# Side-chain changes in a minibinder against a chitinase

The binder covers a chitinase surface built from helices and loops, where exposed backbone and small hydrophobic patches lie beside acidic side chains. Chitinases hydrolyze the polysaccharide chitin.

Target sequence: MIVLFASSNGDASITAAQLKAIMPRCKHPEYLKNINAAMKEGSINTCARKAAFLAQIAHESGELVYMEELASGQAYEGRKDLGNTEKGDGRRFKGRGPIQLTGRANYRAAGKALGLDLVNHPEKVKTPEVGFRTSVWFWTTRKLNTLADKNTLASFRMITKRINGGTMGQADREKYWGRAKKTLGC

Starting minibinder, 70 residues: MKKFKKFKVYVSDELVKKILKSEALKDKNVKRLSDDIVEIEAKDVKELEEKLINDLGFGNSPYRIFGEEA

Backbone model:
């Protein structure tokens, strides 16, 4: 007998109760539709993929409480690795949305991929309609579903490295990851 | 009434340690919430960010500030 796994395609959703369990500080139940639509768009449709994605955005946005960072963005000014080469770019392209999209280069590329002018209207990224889509764009272009599929600590740590270039916040992200896996049943 | 607001500062573990040892933040009721997150009381985000940049040298270091703003 050959055991065939059920298709990983088809359940890119979580329930309101699952969102609350993973992100108890989120005060935006209306985001659920945006979360689920964006996960479907990015094929974040297995338990392992959803758990890793939700953990990372929970860390990045303070459980979706903050869709725009409070800091001025001065720390990003002049950063060539972010494409912030014009005066004021650090402020203009500071972290927004669930994944905290940062940098002129990312805003431009996300805008091009989604058919939006995010270079001239970067504030749109803090909205749920745009911000979940840019977060999934970031996720898919860095091929993070492939890493999430391995469902190992080493692979989850590699996801963090692709998001921020290092290990910042790793313990917090791993706490959310364990919570999400337990909540979703994986 | 409240004189200060609580902010969560997300930084590397190394920079959390620098914050905890800082004389510039000693009067700000700093509380470590995890390896990478500290809670700091400040009047507003501008005051907090100025101290992080000017007193601790975080101008070129990645940090993020969350928390309630009045």
């Amino acid at each position: 007998m050959i055991v065939l796994f059920a298709s990983s395609n088809g359940d890119a959703s979580i329930t309101a109760a699952q969102l609350k369990a993973i992100m108890p500080r989120c005060k935006h139940p209306e985001y659920l539709k945006n979360i689920n639509a964006a996960m479907k768009e990015g094929s974040i449709n297995t338990c392992a993929r959803k758990a890793a994605f939700l953990a990372q955005i929970a860390h990045e946005s303070g459980e979706l409480v903050y869709m725009e960072e409070l800091a001025s963005g001065q720390a990003y000014e002049g950063r060539k690795d972010l494409g912030n080469t014009e005066k004021g770019d650090g402020r203009r392209f500071k972290g927004r949305g669930p994944i905290q999209l940062t940098g002129r280069a990312n805003y431009r590329a996300a805008g091009k991929a989604l058919g939006l002018d995010l270079v001239n209207h970067p504030e749109k990224v803090k909205t749920p309609e745009v911000g979940f889509r840019t977060s999934v764009w970031f996720w898919t272009t860095r091929k993070l579903n492939t890493l999430a599929d391995k469902n190992t600590l080493a692979s989850f740590r590699m996801i963090t490295k692709r998001i921020n270039g290092g290990t910042m916040g790793q313990a917090d992200r791993e706490k959310y990851w364990g919570r999400a896996k337990k909540t979703l049943g994986c | 009434m409240k004189k200060f607001k609580k902010f969560k500062v997300y930084v590397s573990d190394e920079l959390v340690k620098k914050i905890l040892k800082s004389e510039a933040l000693k009067d700000k009721n700093v509380k470590r919430l995890s390896d990478d997150i500290v809670e700091i009381e400040a009047k507003d985000v501008k005051e907090l960010e100025e101290k992080l940049i000017n007193d601790l040298g975080f101008g070129n270091s990645p940090y993020r500030i969350f928390g309630e703003e009045a």

All structures and binding effects described here come from computation, not from experiment.

In the starting model, the binder's fourth strand runs beside target Glu69 to Ala71 and reaches Glu60 and Gln100, while its second helix lies along target Leu70 to Gln74. Each candidate is made from, and compared with, the baseline, meaning the best design so far. Its changes carry forward only if it ranks higher.

## 1. F7Y/P62I/F66L

F7Y/P62I/F66L ranks lower than the starting design. In the baseline, binder Phe7 on the first strand contacts target Leu70, loop residue Pro62 meets target Met168, and Phe66 on the fourth strand lies among target Glu60, Tyr66, Glu69 and Gln100. Leucine may fill that last site less well than an aromatic ring, but the candidate cannot be placed reliably, so its contacts are unknown.

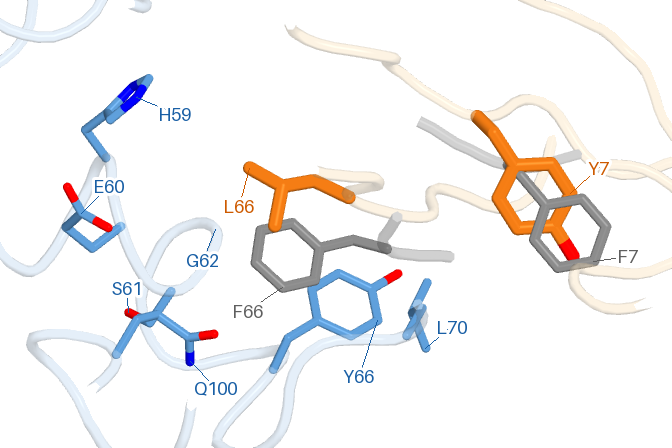
F66L and F7Y near target Glu60, Tyr66, Leu70 and Gln100, with old side chains gray, new ones orange and target residues blue. Dashes in these pictures mark polar contacts in a single prediction; the text follows the consensus of the predictions, so the two can differ.

## 2. P62W/F66H

P62W/F66H comes out behind in the prediction. Tryptophan replaces the compact proline beside target Met168, and histidine offers a smaller, more polar ring to the site by target Tyr66. No dependable bound structure emerges, and either change could be responsible.

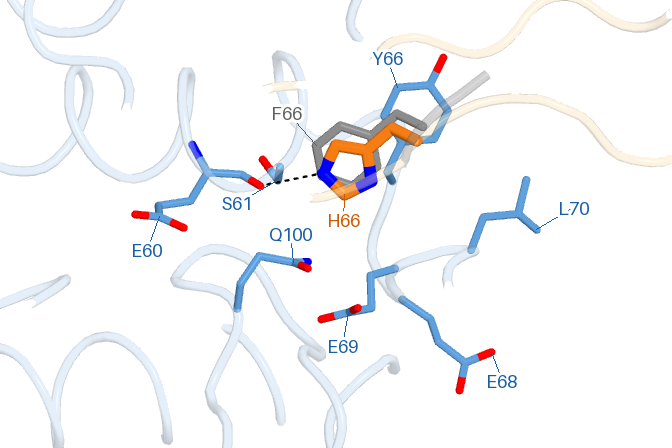
F66H with target Glu60, Tyr66, Glu69 and Gln100.

## 3. I53T/R64F

I53T/R64F is expected to be a much weaker binder. Binder Arg64, on the fourth strand, forms a salt bridge with target Glu60, hydrogen-bonds to its backbone and rests against target Glu69 and Gln100. Phenylalanine can supply neither polar interaction, a plausible cost in this acidic patch. Threonine also shortens the second-helix side chain that meets target Gln74. The candidate's position on the target is uncertain.

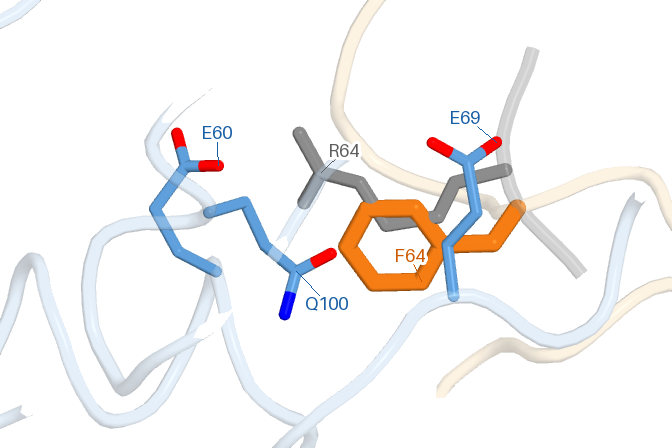
R64F beside target Glu60, Glu69 and Gln100.

## 4. D36L/I65V

The pair D36L/I65V is computed to be unfavorable. Binder Asp36, in a loop, hydrogen-bonds to the backbone of target Gly169, which a leucine side chain cannot do. Binder Ile65, on the fourth strand, shares a backbone hydrogen bond with target Leu70 and touches Ala71. Valine could keep that bond with less surface for packing, though the complex is too uncertain to confirm it.

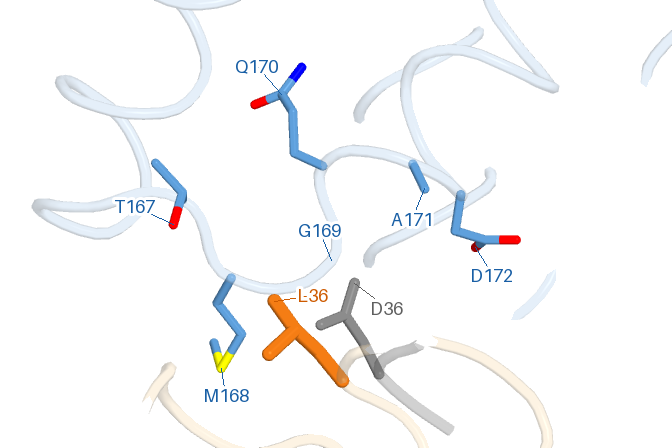
D36L with target Met168, Gly169 and Asp172.

## 5. S12M/P62V

With S12M/P62V, the design ranks lower. Both binder loop positions face target Met168, which Ser12 only grazes and Pro62 contacts more fully. Placing methionine and valine there yields no well-defined complex. Proline's restraint on the loop may matter more than added hydrophobic surface, although S12M could also contribute.

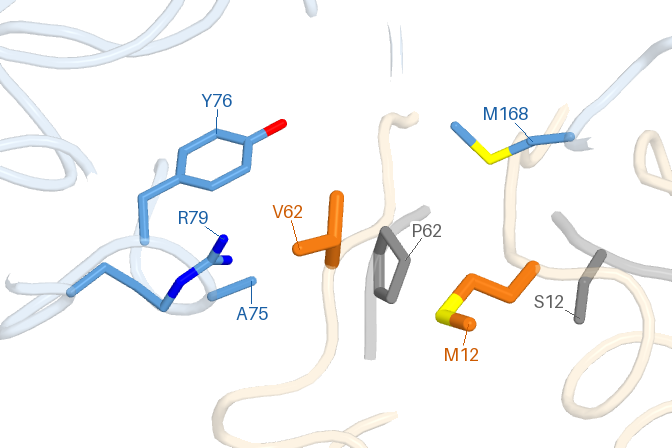
P62V and S12M near target Ala75, Tyr76 and Met168.

## 6. Y10N/V45D/E49L

Y10N/V45D/E49L falls far behind in the prediction. Binder Tyr10, on the first strand, leans against target His59. On the second helix, Val45 contacts target Leu70, while Glu49 lies over target Ala71 and Ser72 and hydrogen-bonds to the serine's side chain and backbone. The changes remove a ring, put a charge at a hydrophobic contact and take away a hydrogen-bond acceptor. Any of these could hurt, and no reliable placement is found.

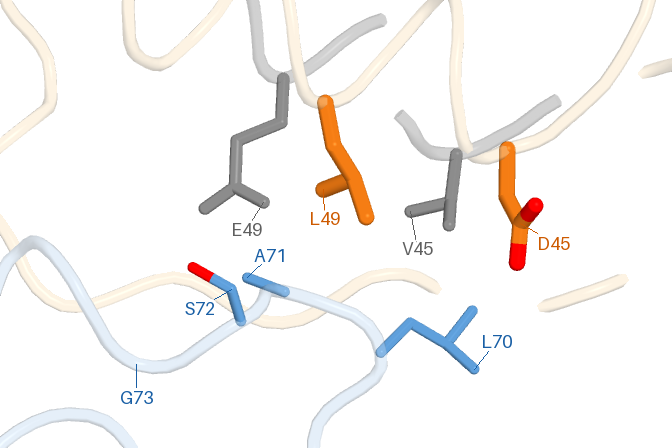
E49L and V45D along target Leu70, Ala71 and Ser72.

## 7. D36M/E49D/I53T

A weaker binder is expected from D36M/E49D/I53T. Aspartate keeps the charge of binder Glu49 but is one carbon shorter, so it may fail to reach target Ser72. Methionine gives up the carboxylate beside target Gly169, and threonine offers less surface to target Gln74. These remain inferences, since the bound arrangement is unresolved.

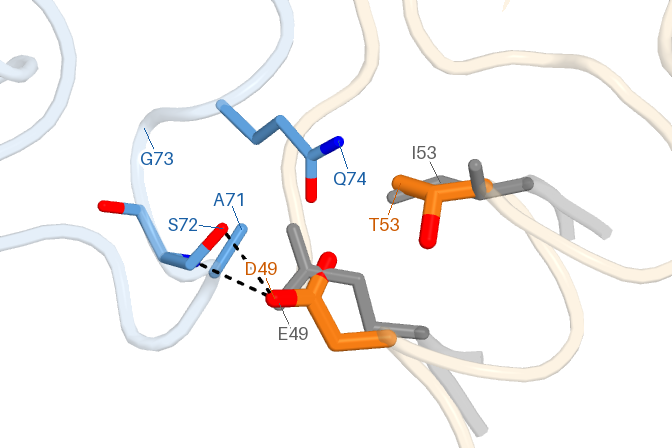
E49D and I53T with target Ala71, Ser72 and Gln74.

## 8. I65M/F66L

I65M/F66L ranks below the baseline. Both fourth-strand positions stay hydrophobic, but the binder loses a branched side chain at target Ala71 and a ring at target Tyr66. The model settles on no trustworthy complex, suggesting that shape matters here as well as hydrophobicity.

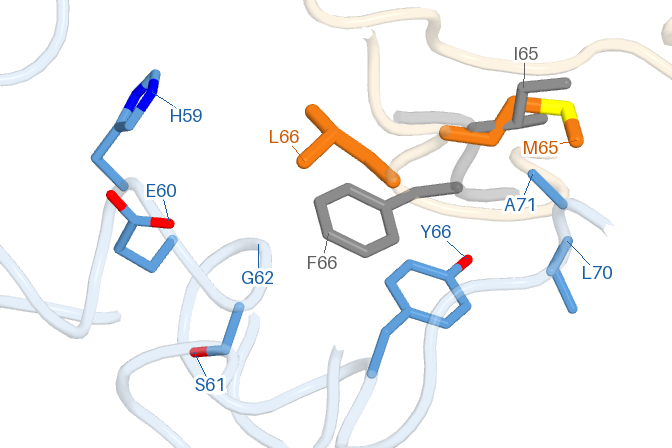
F66L and I65M laid onto the baseline pose, near target Glu60, Tyr66, Leu70 and Ala71.

## 9. K8R/Y63T/R64F

K8R/Y63T/R64F is computed to be strongly unfavorable. Binder Lys8, on the first strand, sits near target Arg25, and arginine preserves that pairing of positive charges. Threonine removes the ring that loop residue Tyr63 lays against target Ala75, while phenylalanine cannot form the salt bridge to target Glu60. New contacts cannot be assigned. Both R64F candidates fall steeply, which implicates that change without isolating it.

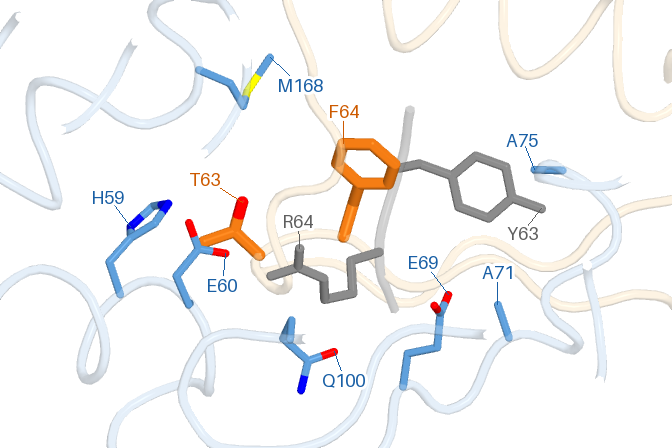
R64F and Y63T with target Glu60, Glu69, Ala75 and Gln100.

## 10. I53E/G59Y/P62M

The prediction puts I53E/G59Y/P62M behind the baseline. Binder Gly59, in a loop, makes only glancing contact with target Ala75. Replacing both it and Pro62 may alter the loop's preferred shape, while glutamate brings a charge to the contact with target Gln74. Without a credible bound structure, the cause stays open.

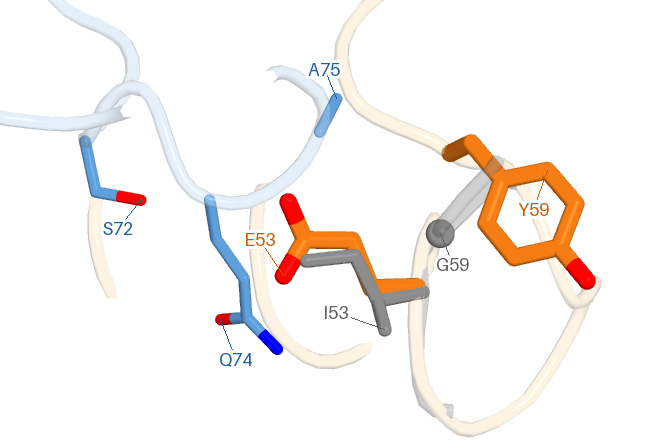
G59Y and I53E laid onto the baseline pose, beside target Ser72, Gln74 and Ala75.

## 11. P62M/R64K

P62M/R64K ranks lower. Lysine retains a positive charge for target Glu60 but lacks arginine's flat guanidinium group and its spread of hydrogen-bond donors. Charge alone may be insufficient, but the placement is uncertain, and the proline beside target Met168 is lost too.

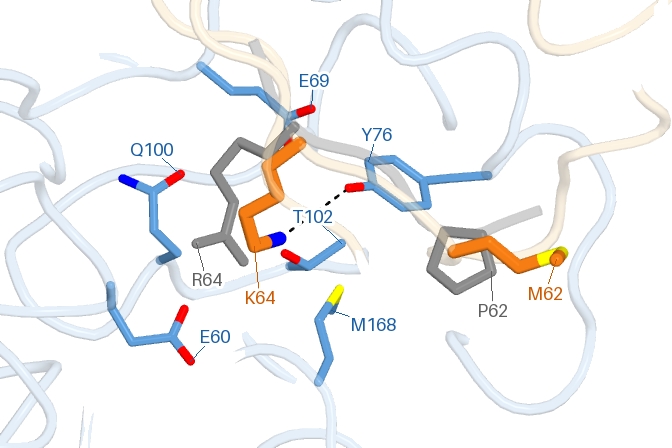
R64K and P62M near target Glu60, Glu69, Gln100 and Met168.

## 12. Y10W/I37V/F66G

Y10W/I37V/F66G is expected to bind more weakly. Glycine removes the whole side chain from the site by target Tyr66 and may loosen the binder's fourth strand. Tryptophan enlarges the ring facing target His59, and valine trims third-strand Ile37, which only brushes target Asp172. Losing Phe66 is a plausible cause, though no firm model of the complex supports it.

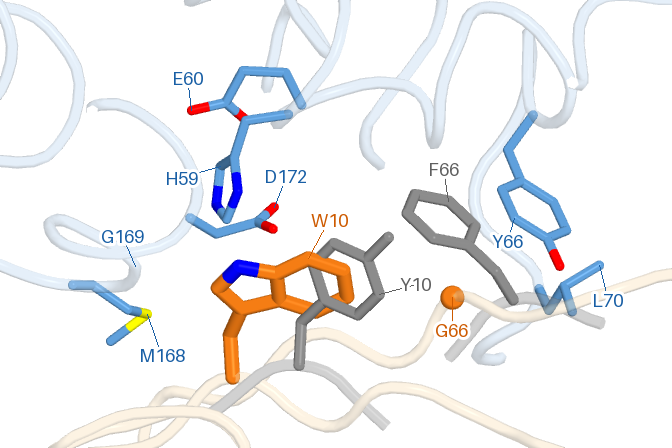
F66G and Y10W with target His59, Glu60 and Tyr66.

## 13. I37Q/A42M/N60G

I37Q/A42M/N60G comes out ahead in the prediction and becomes the baseline. Binder Gln37 hydrogen-bonds to target Asp172, giving the carboxylate a polar partner where isoleucine offered marginal contact. Binder positions 42, on the third strand, and 60, in a loop, have no persistent target contact before or after.

Elsewhere, binder Tyr10 gains a hydrogen bond to the backbone of target His59, and the backbone of binder Gly67 loses one to target Tyr66. The glutamine is the most visible explanation, but its effect is not isolated, and all three changes carry forward.

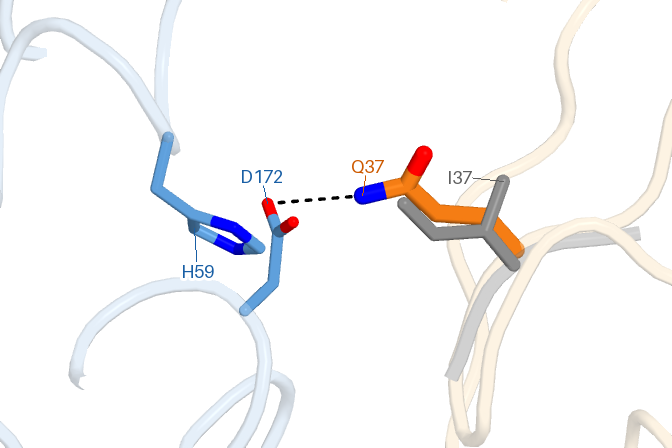
I37Q beside target His59 and Asp172.

## 14. Y10S/E49H

Y10S/E49H ranks far below the new baseline. Serine is probably too short to reproduce either the packing or the hydrogen bond of binder Tyr10 at target His59. Histidine changes the charge and geometry of the group that bonds to target Ser72. Both contacts may suffer, and the candidate has no dependable placement.

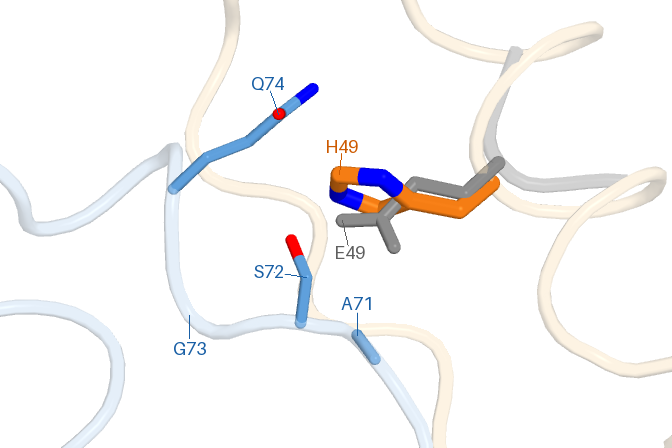
E49H laid onto the baseline pose, near target Ala71, Ser72 and Gln74.

## 15. I65A/E69Q

A much weaker binder is predicted for I65A/E69Q. Alanine can still make a backbone bond to target Leu70, but it offers little surface to target Ala71 and favors strands less than isoleucine does. The binder's own Glu69, a loop residue touching target Leu70, loses its charge. A less well supported fourth strand is one interpretation, though the complex is unresolved.

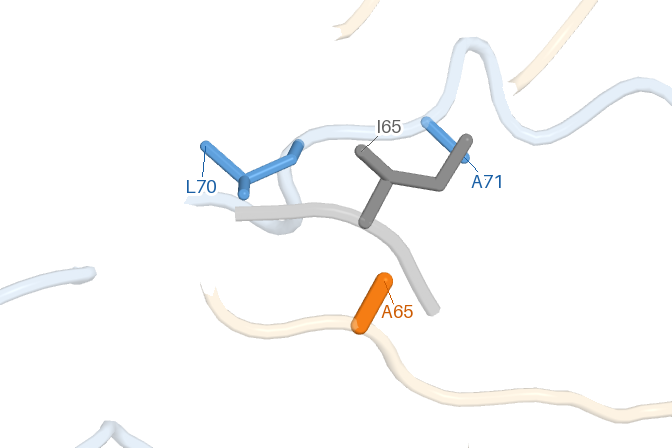
I65A with target Leu70 and Ala71.

## 16. E49R/F66E

E49R/F66E is computed to be highly unfavorable. Arginine substitutes a long, positive donor for the acceptor facing target Ser72. Glutamate replaces binder Phe66 with a negative charge near target Glu69, where repulsion is likely. Neither effect can be checked, because the bound position is poorly defined.

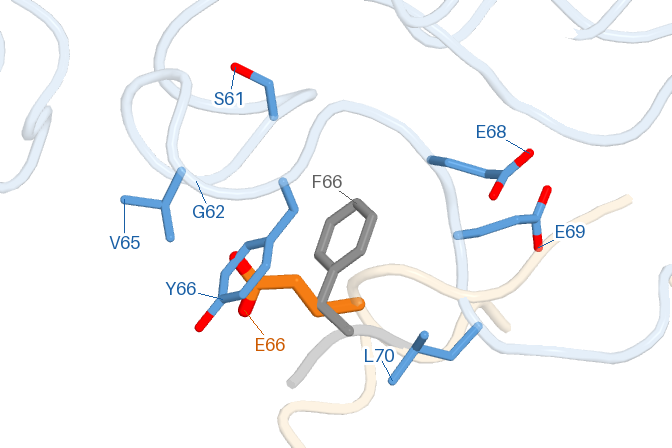
F66E laid onto the baseline pose, among target Tyr66, Glu68 and Glu69.

## 17. K8V/D44S

K8V/D44S ranks far higher, and both changes enter the baseline. Binder Val8 rests against target Tyr66, whereas lysine held a positive charge close to target Arg25. Valine plausibly trades repulsion for hydrophobic contact, and its branched shape suits a strand. Binder loop position 44 makes no lasting target contact as either residue, though D44S could act indirectly.

Contacts also shift elsewhere. Binder Ser34 now meets target Asp172, and binder Asp35 touches target Gly169 and hydrogen-bonds to the backbone of Gln170. Binder Arg64 loses its bond to the backbone of target Glu60 but keeps the salt bridge.

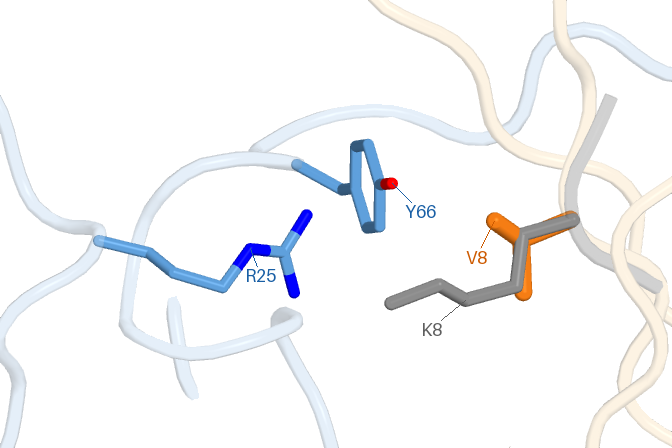
K8V with target Arg25 and Tyr66.

## 18. D36W/I53D

D36W/I53D comes out far behind in the prediction. In the baseline, binder Asp36 hydrogen-bonds to target His59 and contacts Met168 and Gly169, despite lying near the like charge of target Asp172. Tryptophan spreads over target His59, Gly169, Ala171 and Asp172 but loses the hydrogen bond, and the recently gained contacts of binder Ser34 and Asp35 disappear. Binder Asp53 also fails to keep the contact with target Gln74. The large ring may displace the loop, but either change could account for the drop.

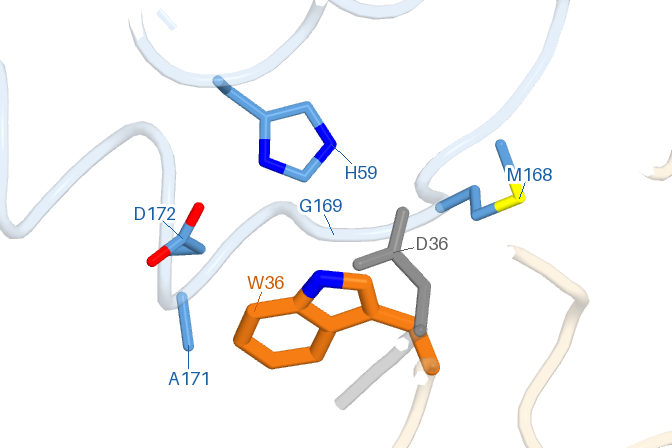
D36W among target His59, Met168, Gly169, Ala171 and Asp172.

## What the predictions favor

The best design is candidate 17, which carries K8V/I37Q/A42M/D44S/N60G. It ranks far above the starting design, and its interface is predicted with confidence.

Final sequence: MKKFKKFVVYVSDELVKKILKSEALKDKNVKRLSDDQVEIEMKSVKELEEKLINDLGFGGSPYRIFGEEA

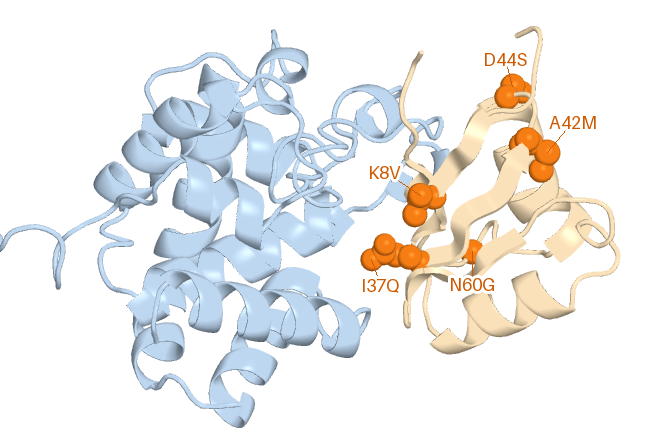
The final complex, with the target pale blue, the binder pale orange and side chains that differ from the start as orange spheres.

Every candidate combines changes, so preferences at single positions are inferred. On the binder's fourth strand, the predictions favor arginine at 64 for target Glu60, a branched hydrophobic isoleucine at 65 beside target Leu70 and Ala71, and a nonpolar aromatic ring at 66. On the second helix, they favor a full-length glutamate at 49 for target Ser72, flanked by hydrophobic Val45 and Ile53. Aromatic binder residues Phe7, Tyr10 and Tyr63 cover target Leu70, His59 and Ala75, respectively.

The gains accompany a better match to the target's charges: a small hydrophobic side chain at binder position 8, near target Arg25 and Tyr66, and a neutral hydrogen-bond donor at 37, facing target Asp172. Small polar residues at binder positions 34 to 36 appear to suit target His59 and the stretch from Gly169 to Asp172.

The predictions argue against bulky hydrophobic residues at binder position 36, a positive charge at 8, and acidic residues at 45, 53 or 66. Every candidate replacing Pro62 also ranks lower. Even conservative substitutions at 49, 64, 65 and 66 appear only in lower-ranked candidates, so the favored binder keeps the length and shape of these side chains as well as their chemical class.